The site on bacterial peptide deformylase asks a binder to deal with two kinds of chemistry at once, since exposed valines and tryptophans lie among acidic side chains and polar backbone. The binder here is a nanobody, and both chains are numbered sequentially as shown, not by an antibody scheme. Every structure and binding verdict is computed, and none is measured.

Target sequence: MANLPIIQPDNPILRKRAHKVTSFDAKFQKLIDDMVETLEKAPGVGLAAPQVAVSLRVFIARLPDDEQSKQEYGENAGVLFVFANPEFVKTSKSMVEGVEGCLSIPGWVGTVDRHEEVVIRGQDRHGKPIKMKAKGWLARVFQHEADHLDGRLYIDIAKDVWQPDDEEDQPADEMNAEKRPE

Starting nanobody: QVQLQESGGGLVQAGGSLRLSCAASGRTSRTVAMGWFRQAPGKEREFVATIISGIGRTYYTDSVKGRFTISRDNAKNTVYLQMNSLKPDDTAVYYCAASSLFLGPVTSAGQYNYWGQGTQVTVSS

Here is the predicted structure of the unmutated complex.
């Protein structure tokens, strides 16, 4: 298993529509394992294949499994979700504002409205059909990660975008607090 | 890792004031938000207030708006909760929390991956 490089928006892969996953073979399983390792070593809860320079329609997500998370998300806390070829088949009218960041836009965050609830459909890592309802933070993560598959970034729809105050742990390619990333 | 240490709790008469402090140490450079939650006996932990790193945007639960003020001293990596016009219903253990996660609403406990030990606030009638 390998820690994959996470690309930034100057790489055109992040702005393209990713290709449908048609083969769930050993190479695809290795990609998922590598993405999981990459996510575990990064400060995030989701990762899409385009972010690791692979133009395939797949993302992963894993919520924290601490006691507060278990209380809020129950059996979904700490679970690895894998969605290949995802589609949103329902979205709620209600929207929730939240603060988002992206592993591909290091050092920046923004305020984004997302549907509070979604019904998502797709395939698991072995190609088996899956469908689930997600609410709250999980629904937000699914919407954020699915946008990557269509070349969309949260900064496209954020109301505000800024850099946190502390610069010491920021990625090597830091951005101005007054300059919105592309 | 981020460590959080609360202080400033205690016993106060209804209508009184308290100021809670939360000192953060460790790898604080990736903290997106810091805030306060509270848990009364027999109740679930509930959101109180949070402040977003950088622009200093604040969020409050409705029951404390106009009475509580969250602020941050960046030089000391310390977040404060000034609690005025305290009511018996404010009696709870108050927890400081910090988030280094990039996704999720800052009013959700699941957004916060670092927690302090809590400080007791008791408001007598």
């Amino acid at each position: 298993m390998a820690n994959l490089p996470i690309i930034q928006p100057d790489n055109p892969i992040l702005r393209k529509r990713a290709h449908k996953v048609t083969s769930f073979d050993a190479k695809f399983q290795k990609l998922i394992d590598d993405m999981v390792e990459t996510l575990e070593k990064a400060p995030g809860v989701g990762l899409a294949a385009p972010q690791v320079a692979v133009s395939l329609r797949v993302f992963i997500a894993r919520l924290p499994d601490d006691e507060q998370s278990k209380q809020e998300y129950g059996e979904n806390a700490g679970v690895l979700f894998v969605f290949a070829n995802p589609e949103f088949v329902k979205t709620s009218k209600s929207m929730v504002e939240g603060v988002e960041g992206c592993l591909s836009i290091p050092g920046w965050v923004g305020t984004v409205d997302r549907h509070e609830e979604v019904v998502i459909r797709g395939q698991d890592r072995h190609g088996k059909p899956i469908k689930m309802k997600a609410k709250g933070w999980l629904a937000r993560v699914f919407q954020h990660e699915a946008d990557h598959l269509d070349g969309r970034l949260y900064i496209d729809i954020a109301k505000d975008v800024w850099q946190p105050d502390d610069e010491e742990d920021q990625p090597a390619d830091e951005m101005n607090a007054e300059k919105r990333p592309e | 890792q981020v460590q959080l240490q609360e202080s400033g709790g205690g016993l106060v008469q209804a209508g009184g004031s308290l100021r809670l402090s939360c000192a953060a140490s460790g790898r604080t450079s990736r903290t997106v938000a810091m805030g306060w939650f509270r848990q009364a006996p027999g109740k679930e932990r509930e959101f109180v207030a949070t402040i977003i790193s950088g622009i200093g945007r604040t969020y409050y639960t409705d029951s404390v708006k106009g009475r509580f003020t969250i602020s941050r001293d960046n030089a000391k990596n310390t977040v404060y909760l000034q609690m005025n016009s305290l009511k018996p219903d404010d009696t709870a253990v108050y927890y400081c929390a910090a988030s280094s996660l990039f996704l999720g609403p800052v009013t959700s406990a699941g957004q916060y991956n670092y927690w302090g030990q809590g400080t007791q606030v008791t408001v007598s009638s």

At the outset, the binder's CDR2 lies against target Val99 and Trp162, while its CDR3 reaches target Val45, Trp137 and His144. Each variant is built on and compared with the template, meaning the best design so far. Mutations are always in the binder.

The predicted outcome of Ile52 to Leu with Arg57 to Lys, both in CDR2, is an improvement. Leu52 keeps the nonpolar contact with target Val99 and Trp162. Lys57 keeps the salt bridges to target Glu97 and Asp160, although it sits near the like charge of target Lys159. The pose shifts, bringing binder Ile55 against target Asp160 and binder Tyr59 against target Glu97. The gain may come from this reseating, but neither mutation can be credited alone. Both enter the template.

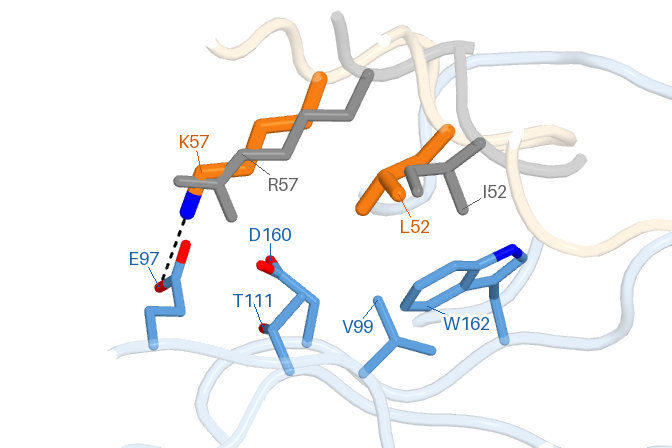
Ile52 to Leu and Arg57 to Lys near target Glu97, Val99, Asp160 and Trp162, with old side chains gray, new ones orange and target residues blue. Here and below, any dashes link polar atoms that lie close in one sampled model; only those that persist from model to model count as bonds in the text.

For Ile55 to Trp in CDR2 with Leu103 to Asn in CDR3, the short version is likely much worse binding. The variant cannot be placed reliably on the target. In the template, Ile55 rests on target Asp160, Trp162 and Ala172, and Leu103 sits among target Val45, Glu100, Arg140, Val141 and His144. Added bulk at the first position or polarity at the second could be responsible. The template stands.

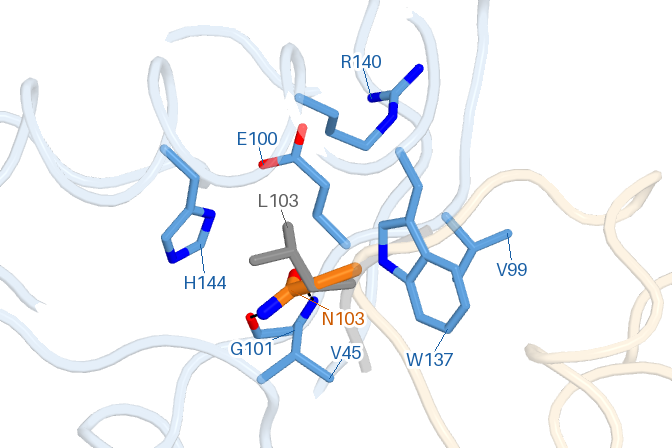
Leu103 to Asn near target Val45, Glu100, Trp137, Arg140 and His144.

With Gly54 to His and Tyr59 to Trp in CDR2, modelled binding is far weaker than the template's, and no dependable binding mode emerges. The Gly54 backbone normally hydrogen-bonds to target Asp169, and Tyr59 to target Glu97. Histidine may crowd the loop or strain a conformation that glycine allows, though the paired mutations leave the cause open. Neither is kept.

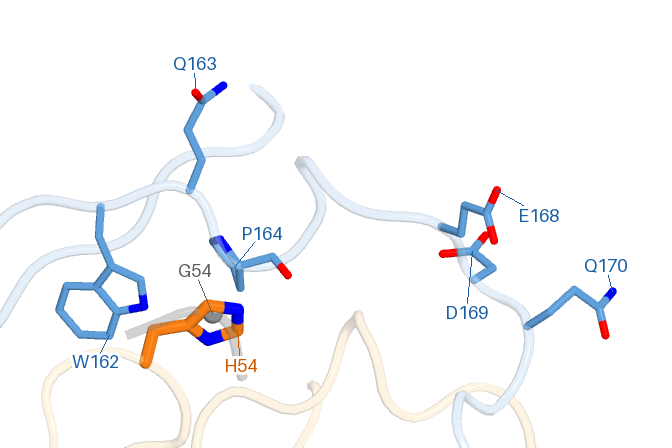
Gly54 to His near target Trp162, Pro164 and Asp169.

Applied together, Leu52 to Ile, Ser108 to Leu and Gly110 to Leu are predicted to be very detrimental, leaving the binder's position uncertain. In the template's CDR3, Ser108 hydrogen-bonds to target Glu72 and Tyr73, and the Gly110 backbone to Glu72. Leucine lacks serine's hydroxyl, and both new side chains need more room. Ile52 was tolerated in the starting design, so suspicion leans toward the CDR3 pair. All are discarded.

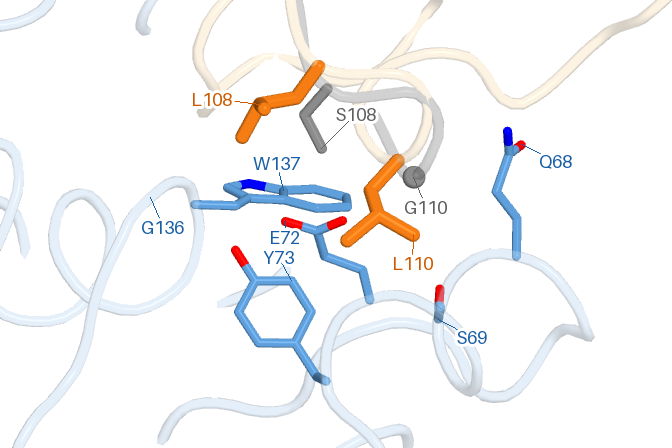
Ser108 to Leu and Gly110 to Leu near target Gln68, Glu72, Tyr73 and Trp137.

The computed result of Ser29 to Trp, Leu52 to Gly and Tyr59 to Phe is a large loss, with no trustworthy complex. Tryptophan puts a large ring where Ser29 of CDR1 meets target Asp166. Glycine removes the side chain covering target Val99 and Trp162, and phenylalanine lacks the hydroxyl available to target Glu97. Any of these could matter, and the template is unchanged.

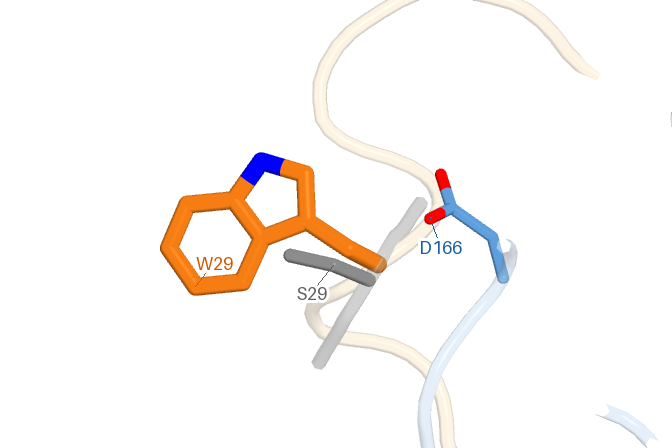
Ser29 to Trp near target Asp166, with the variant laid onto the earlier design's pose.

Ile55 to Ser with Phe102 to Gln likely means worse binding. Ser55 only grazes target Trp162 and gives up isoleucine's contacts with target Asp160 and Ala172. In CDR3, Gln102 stays against target Gly101 and gains a hydrogen bond to the backbone of target Cys102, but loses target Val109. The new polar contact apparently does not repay the lost packing, and the pair is dropped.

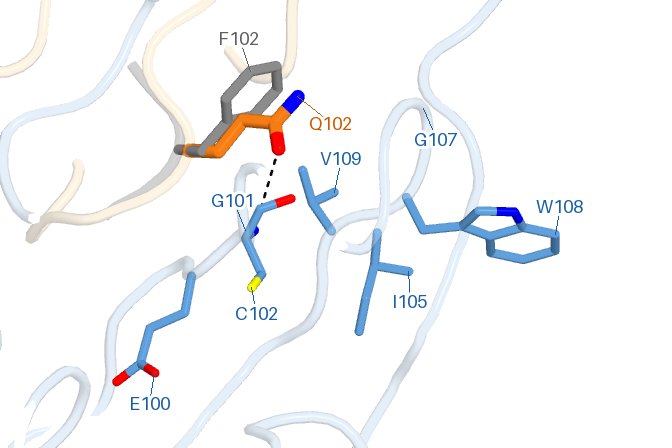
Phe102 to Gln near target Gly101, Cys102 and Val109.

The variant carrying Gly54 to Ser and Val106 to Asn is predicted to bind more weakly than the template. Ser54 trades glycine's backbone hydrogen bond with target Asp169 for a bond to target Asp165. Asn106 in CDR3, like the valine, only skims target Glu97, Gly98 and Val99. Position 54 may prefer glycine, but these small contact changes do not settle it. The template stays.

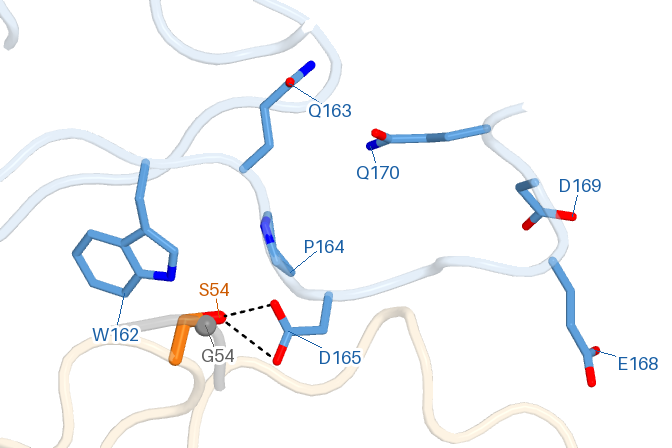
Gly54 to Ser near target Trp162, Asp165 and Asp169.

In CDR3, Leu103 to Met with Gly110 to Met is predicted to benefit binding. Met103 keeps most of leucine's surroundings, exchanges packing against target Val141 for Trp137, and adds a backbone hydrogen bond with target Val99. Where Gly110 offered a backbone bond to target Glu72, Met110 spreads across target Gln68, Ser69, Glu72, Tyr73 and Trp137. A flexible, unbranched side chain may fit this helical surface better than the leucine tried earlier, although neither was tested alone. Both methionines join the template.

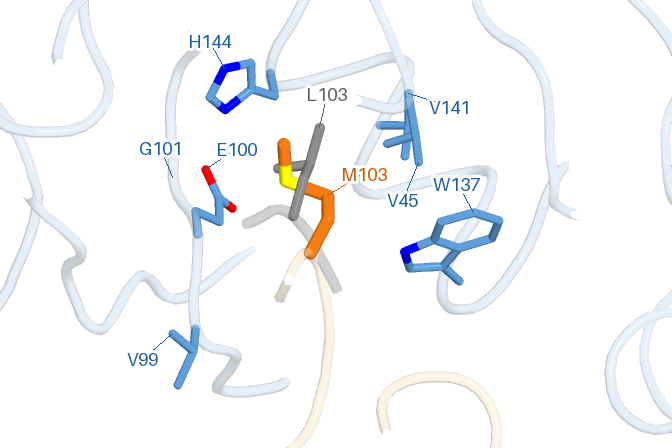
Leu103 to Met near target Val45, Val99, Trp137 and His144.

The predicted effect of Ile55 to Val alone is a large loss, and the model no longer settles on a binding mode. Ile55 lies against target Asp160 and Trp162, and valine is just one carbon shorter. Together with the serine and tryptophan variants, this suggests a need for a closely fitted aliphatic side chain, though the contacts do not explain so steep a drop. Isoleucine stays.

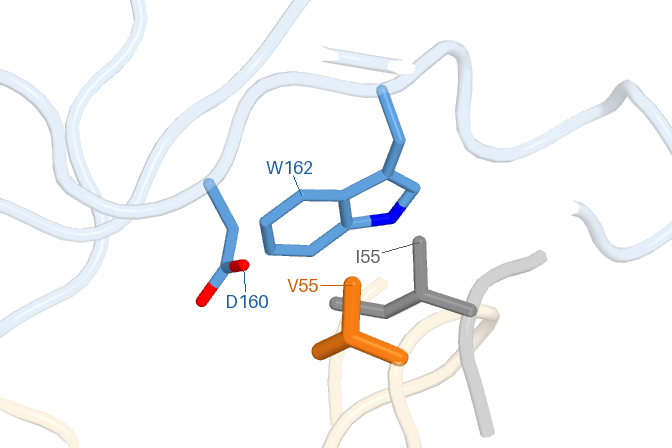
Ile55 to Val near target Asp160 and Trp162.

For Val32 to Glu in CDR1 with Leu52 to Ile, the forecast is much worse binding, without a credible placement. Val32 touches target Val109, and Leu52 covers target Val99 and Trp162. A carboxylate beside nonpolar surface on an acidic target is a plausible cause, but the return to isoleucine may contribute. Neither is adopted.

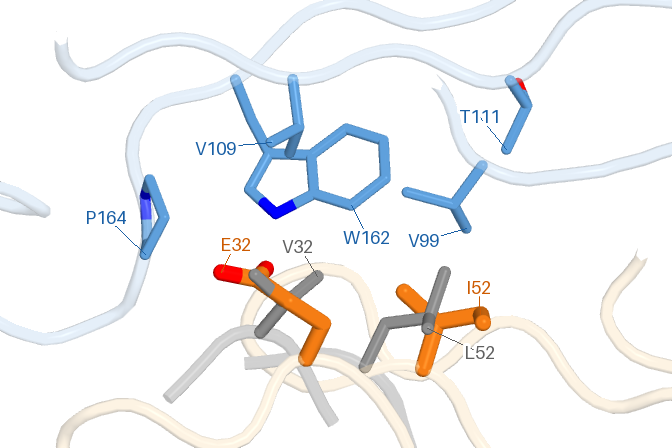
Val32 to Glu and Leu52 to Ile near target Val99, Val109 and Trp162.

With Tyr59 to Trp, Val106 to Met and Ala109 to Ser, computed binding falls below the template's. Trp59 keeps a hydrogen bond to target Glu97 and adds packing there and on target Thr111. Met106 meets target Val99 more fully than valine does, and binder Ser109 replaces packing against target Gln68 with a backbone hydrogen bond. The pose shifts, moving binder Val32 from target Val109 to Val99. The added contacts do not explain the loss, and the variant is set aside.

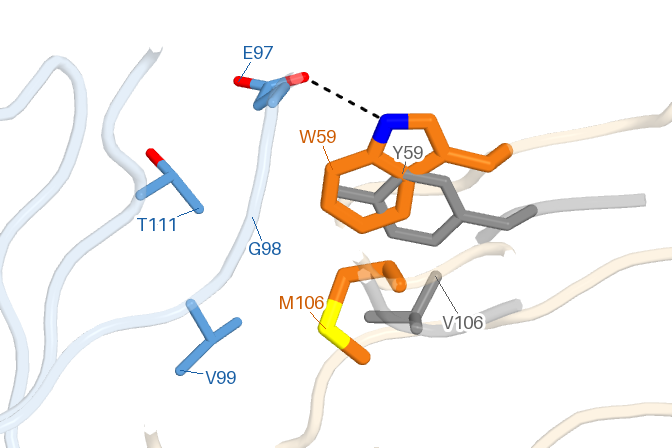
Tyr59 to Trp and Val106 to Met near target Glu97, Val99 and Thr111.

Introduced into CDR3, Phe102 to Val and Gly104 to Pro are expected to harm binding greatly. Val102 leaves phenylalanine's contact with target Val99 for target Pro43, Gly44 and Gly101. Pro104 retains glycine's backbone bond with target Val99 and also leans on it. Between them, binder Met103 loses its own bond to Val99 and its packing against target Val45 and Trp137. A stiffer loop may seat the methionine poorly. The template holds.

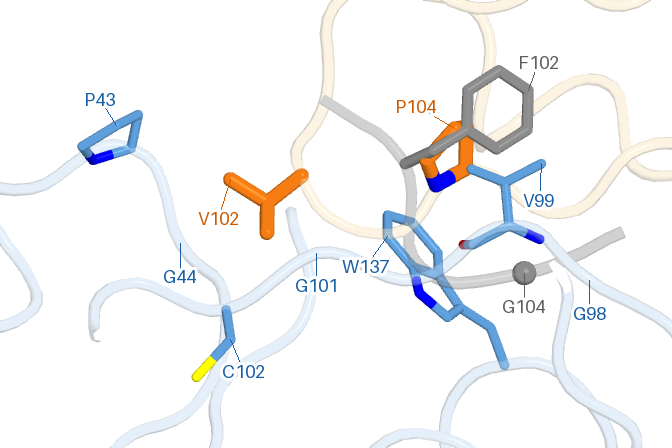
Phe102 to Val and Gly104 to Pro near target Pro43, Gly44, Val99 and Gly101.

The modelled outcome of Arg30 to Gly, Ser53 to Thr and Met103 to Leu is a large loss. In CDR1, Gly30 gains a backbone bond to target Asp165 where arginine had no stable partner. Thr53 in CDR2 keeps the backbone bond to target Trp162 but loses target Pro164. Leu103 regains target Val141 while giving up the Val99 backbone bond and Trp137 packing. Leucine served in earlier templates, so it may not account for the whole drop. None is retained.

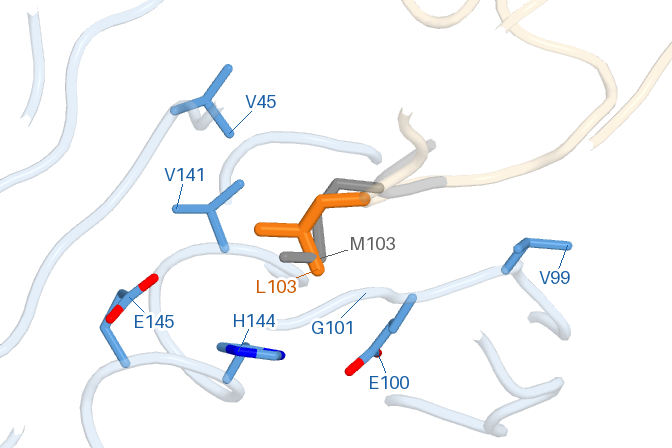
Met103 to Leu near target Val45, Val99, Val141 and His144.

Arg30 to Ser with Gly104 to Glu comes down to likely much worse binding. Neither arginine nor serine at position 30 has a lasting contact here. Glu104 touches target Trp137 but loses glycine's backbone bond with target Val99. As with proline, the inference is that a side chain at position 104 disturbs the loop's fit against the target strand. Both mutations are rejected.

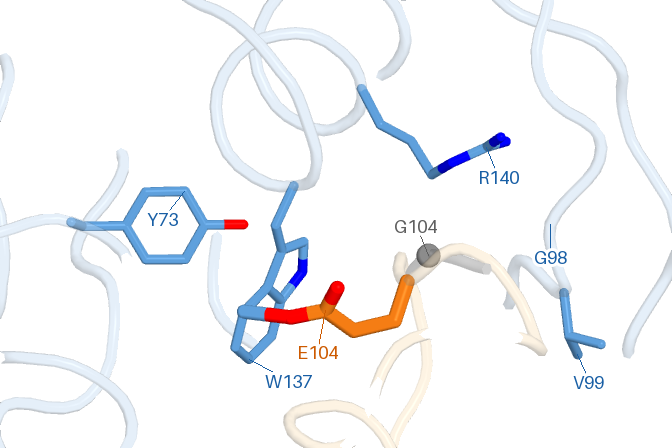
Gly104 to Glu near target Val99, Trp137 and Arg140.

The Phe102 to Arg variant is predicted to bind more strongly than the template. In place of phenylalanine's contact with target Val99, Arg102 forms a salt bridge with target Asp165, lies against target Val109 and makes a backbone bond with target Gly101. Binder Val106 gains a backbone bond with target Glu97, while binder Met103 loses its Val99 bond and Trp137 packing. Arginine plausibly suits this spot because it combines a nonpolar stem with a charged tip, which glutamine and valine lack. This isolated mutation enters the template.

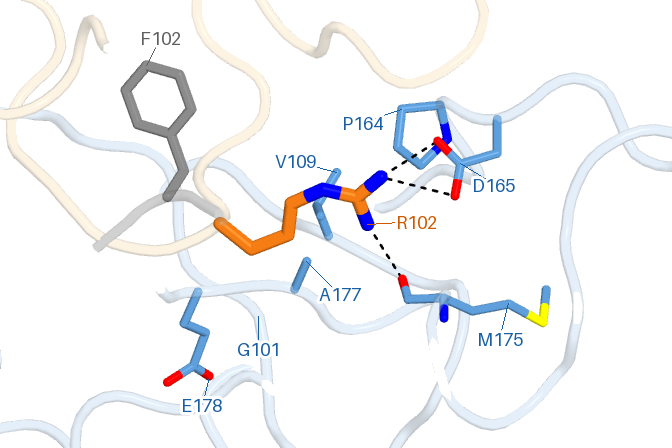
Phe102 to Arg near target Gly101, Val109 and Asp165.

Applied to this template, Arg30 to Gly, Ala109 to Pro and Gln111 to Ser are predicted to be beneficial. Arg30, which by now hydrogen-bonds to target Gln170 and pairs with target Glu174, gives way to a glycine whose backbone bonds to target Asp165. In CDR3, Pro109 touches target Gln68 more lightly than alanine, and Ser111 brushes target Trp137 instead of Val99. The pose shifts, restoring binder Leu52 against target Val99. These contacts do not clearly explain the gain, and Gly30 also appeared in a losing variant, so the credit belongs to the set, which is carried forward.

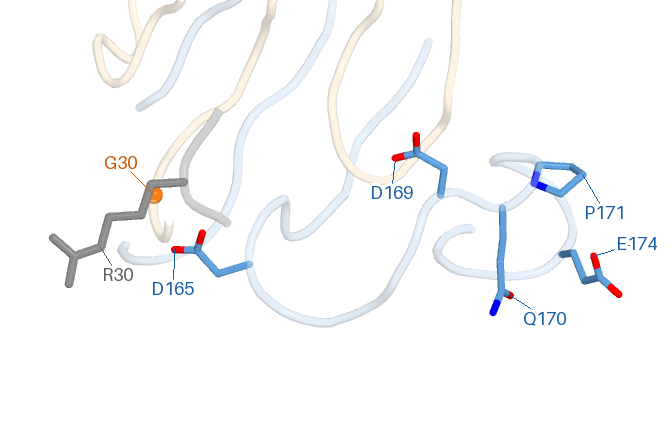
Arg30 to Gly near target Asp165, Gln170 and Glu174.

This variant is the best overall, with a confidently modelled interface and far better predicted binding than the starting nanobody.

Final nanobody: QVQLQESGGGLVQAGGSLRLSCAASGRTSGTVAMGWFRQAPGKEREFVATILSGIGKTYYTDSVKGRFTISRDNAKNTVYLQMNSLKPDDTAVYYCAASSLRMGPVTSPMSYNYWGQGTQVTVSS

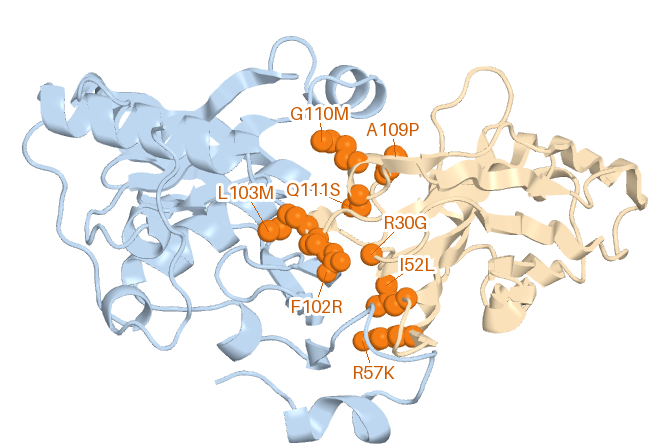
The final complex, with the target pale blue, the binder pale orange and side chains that differ from the start as orange spheres.

The predictions favor a binder that combines fitted nonpolar side chains with backbone hydrogen bonds. In CDR2, that means Leu52 and especially Ile55 against target Trp162, with Lys57 pairing with target Glu97 and Asp160, and Tyr59 bonding to Glu97. In CDR3, they favor Met103 among target Val45, Val141 and His144, and Met110 across target Gln68, Tyr73 and Trp137, although the methionines were introduced together. Binder Arg102, Gly104 and Val106 bond backbone to backbone with target Gly101, Val99 and Glu97, respectively. Arginine at 102 is the one gain traced to a single mutation, though its salt bridge does not persist in the final model.

The predictions most clearly disfavor shortening binder Ile55. With less certainty, since these mutations came in groups, they also argue against replacing binder Gly54 or Gly104, putting an acid at position 32, or making position 103 small and polar.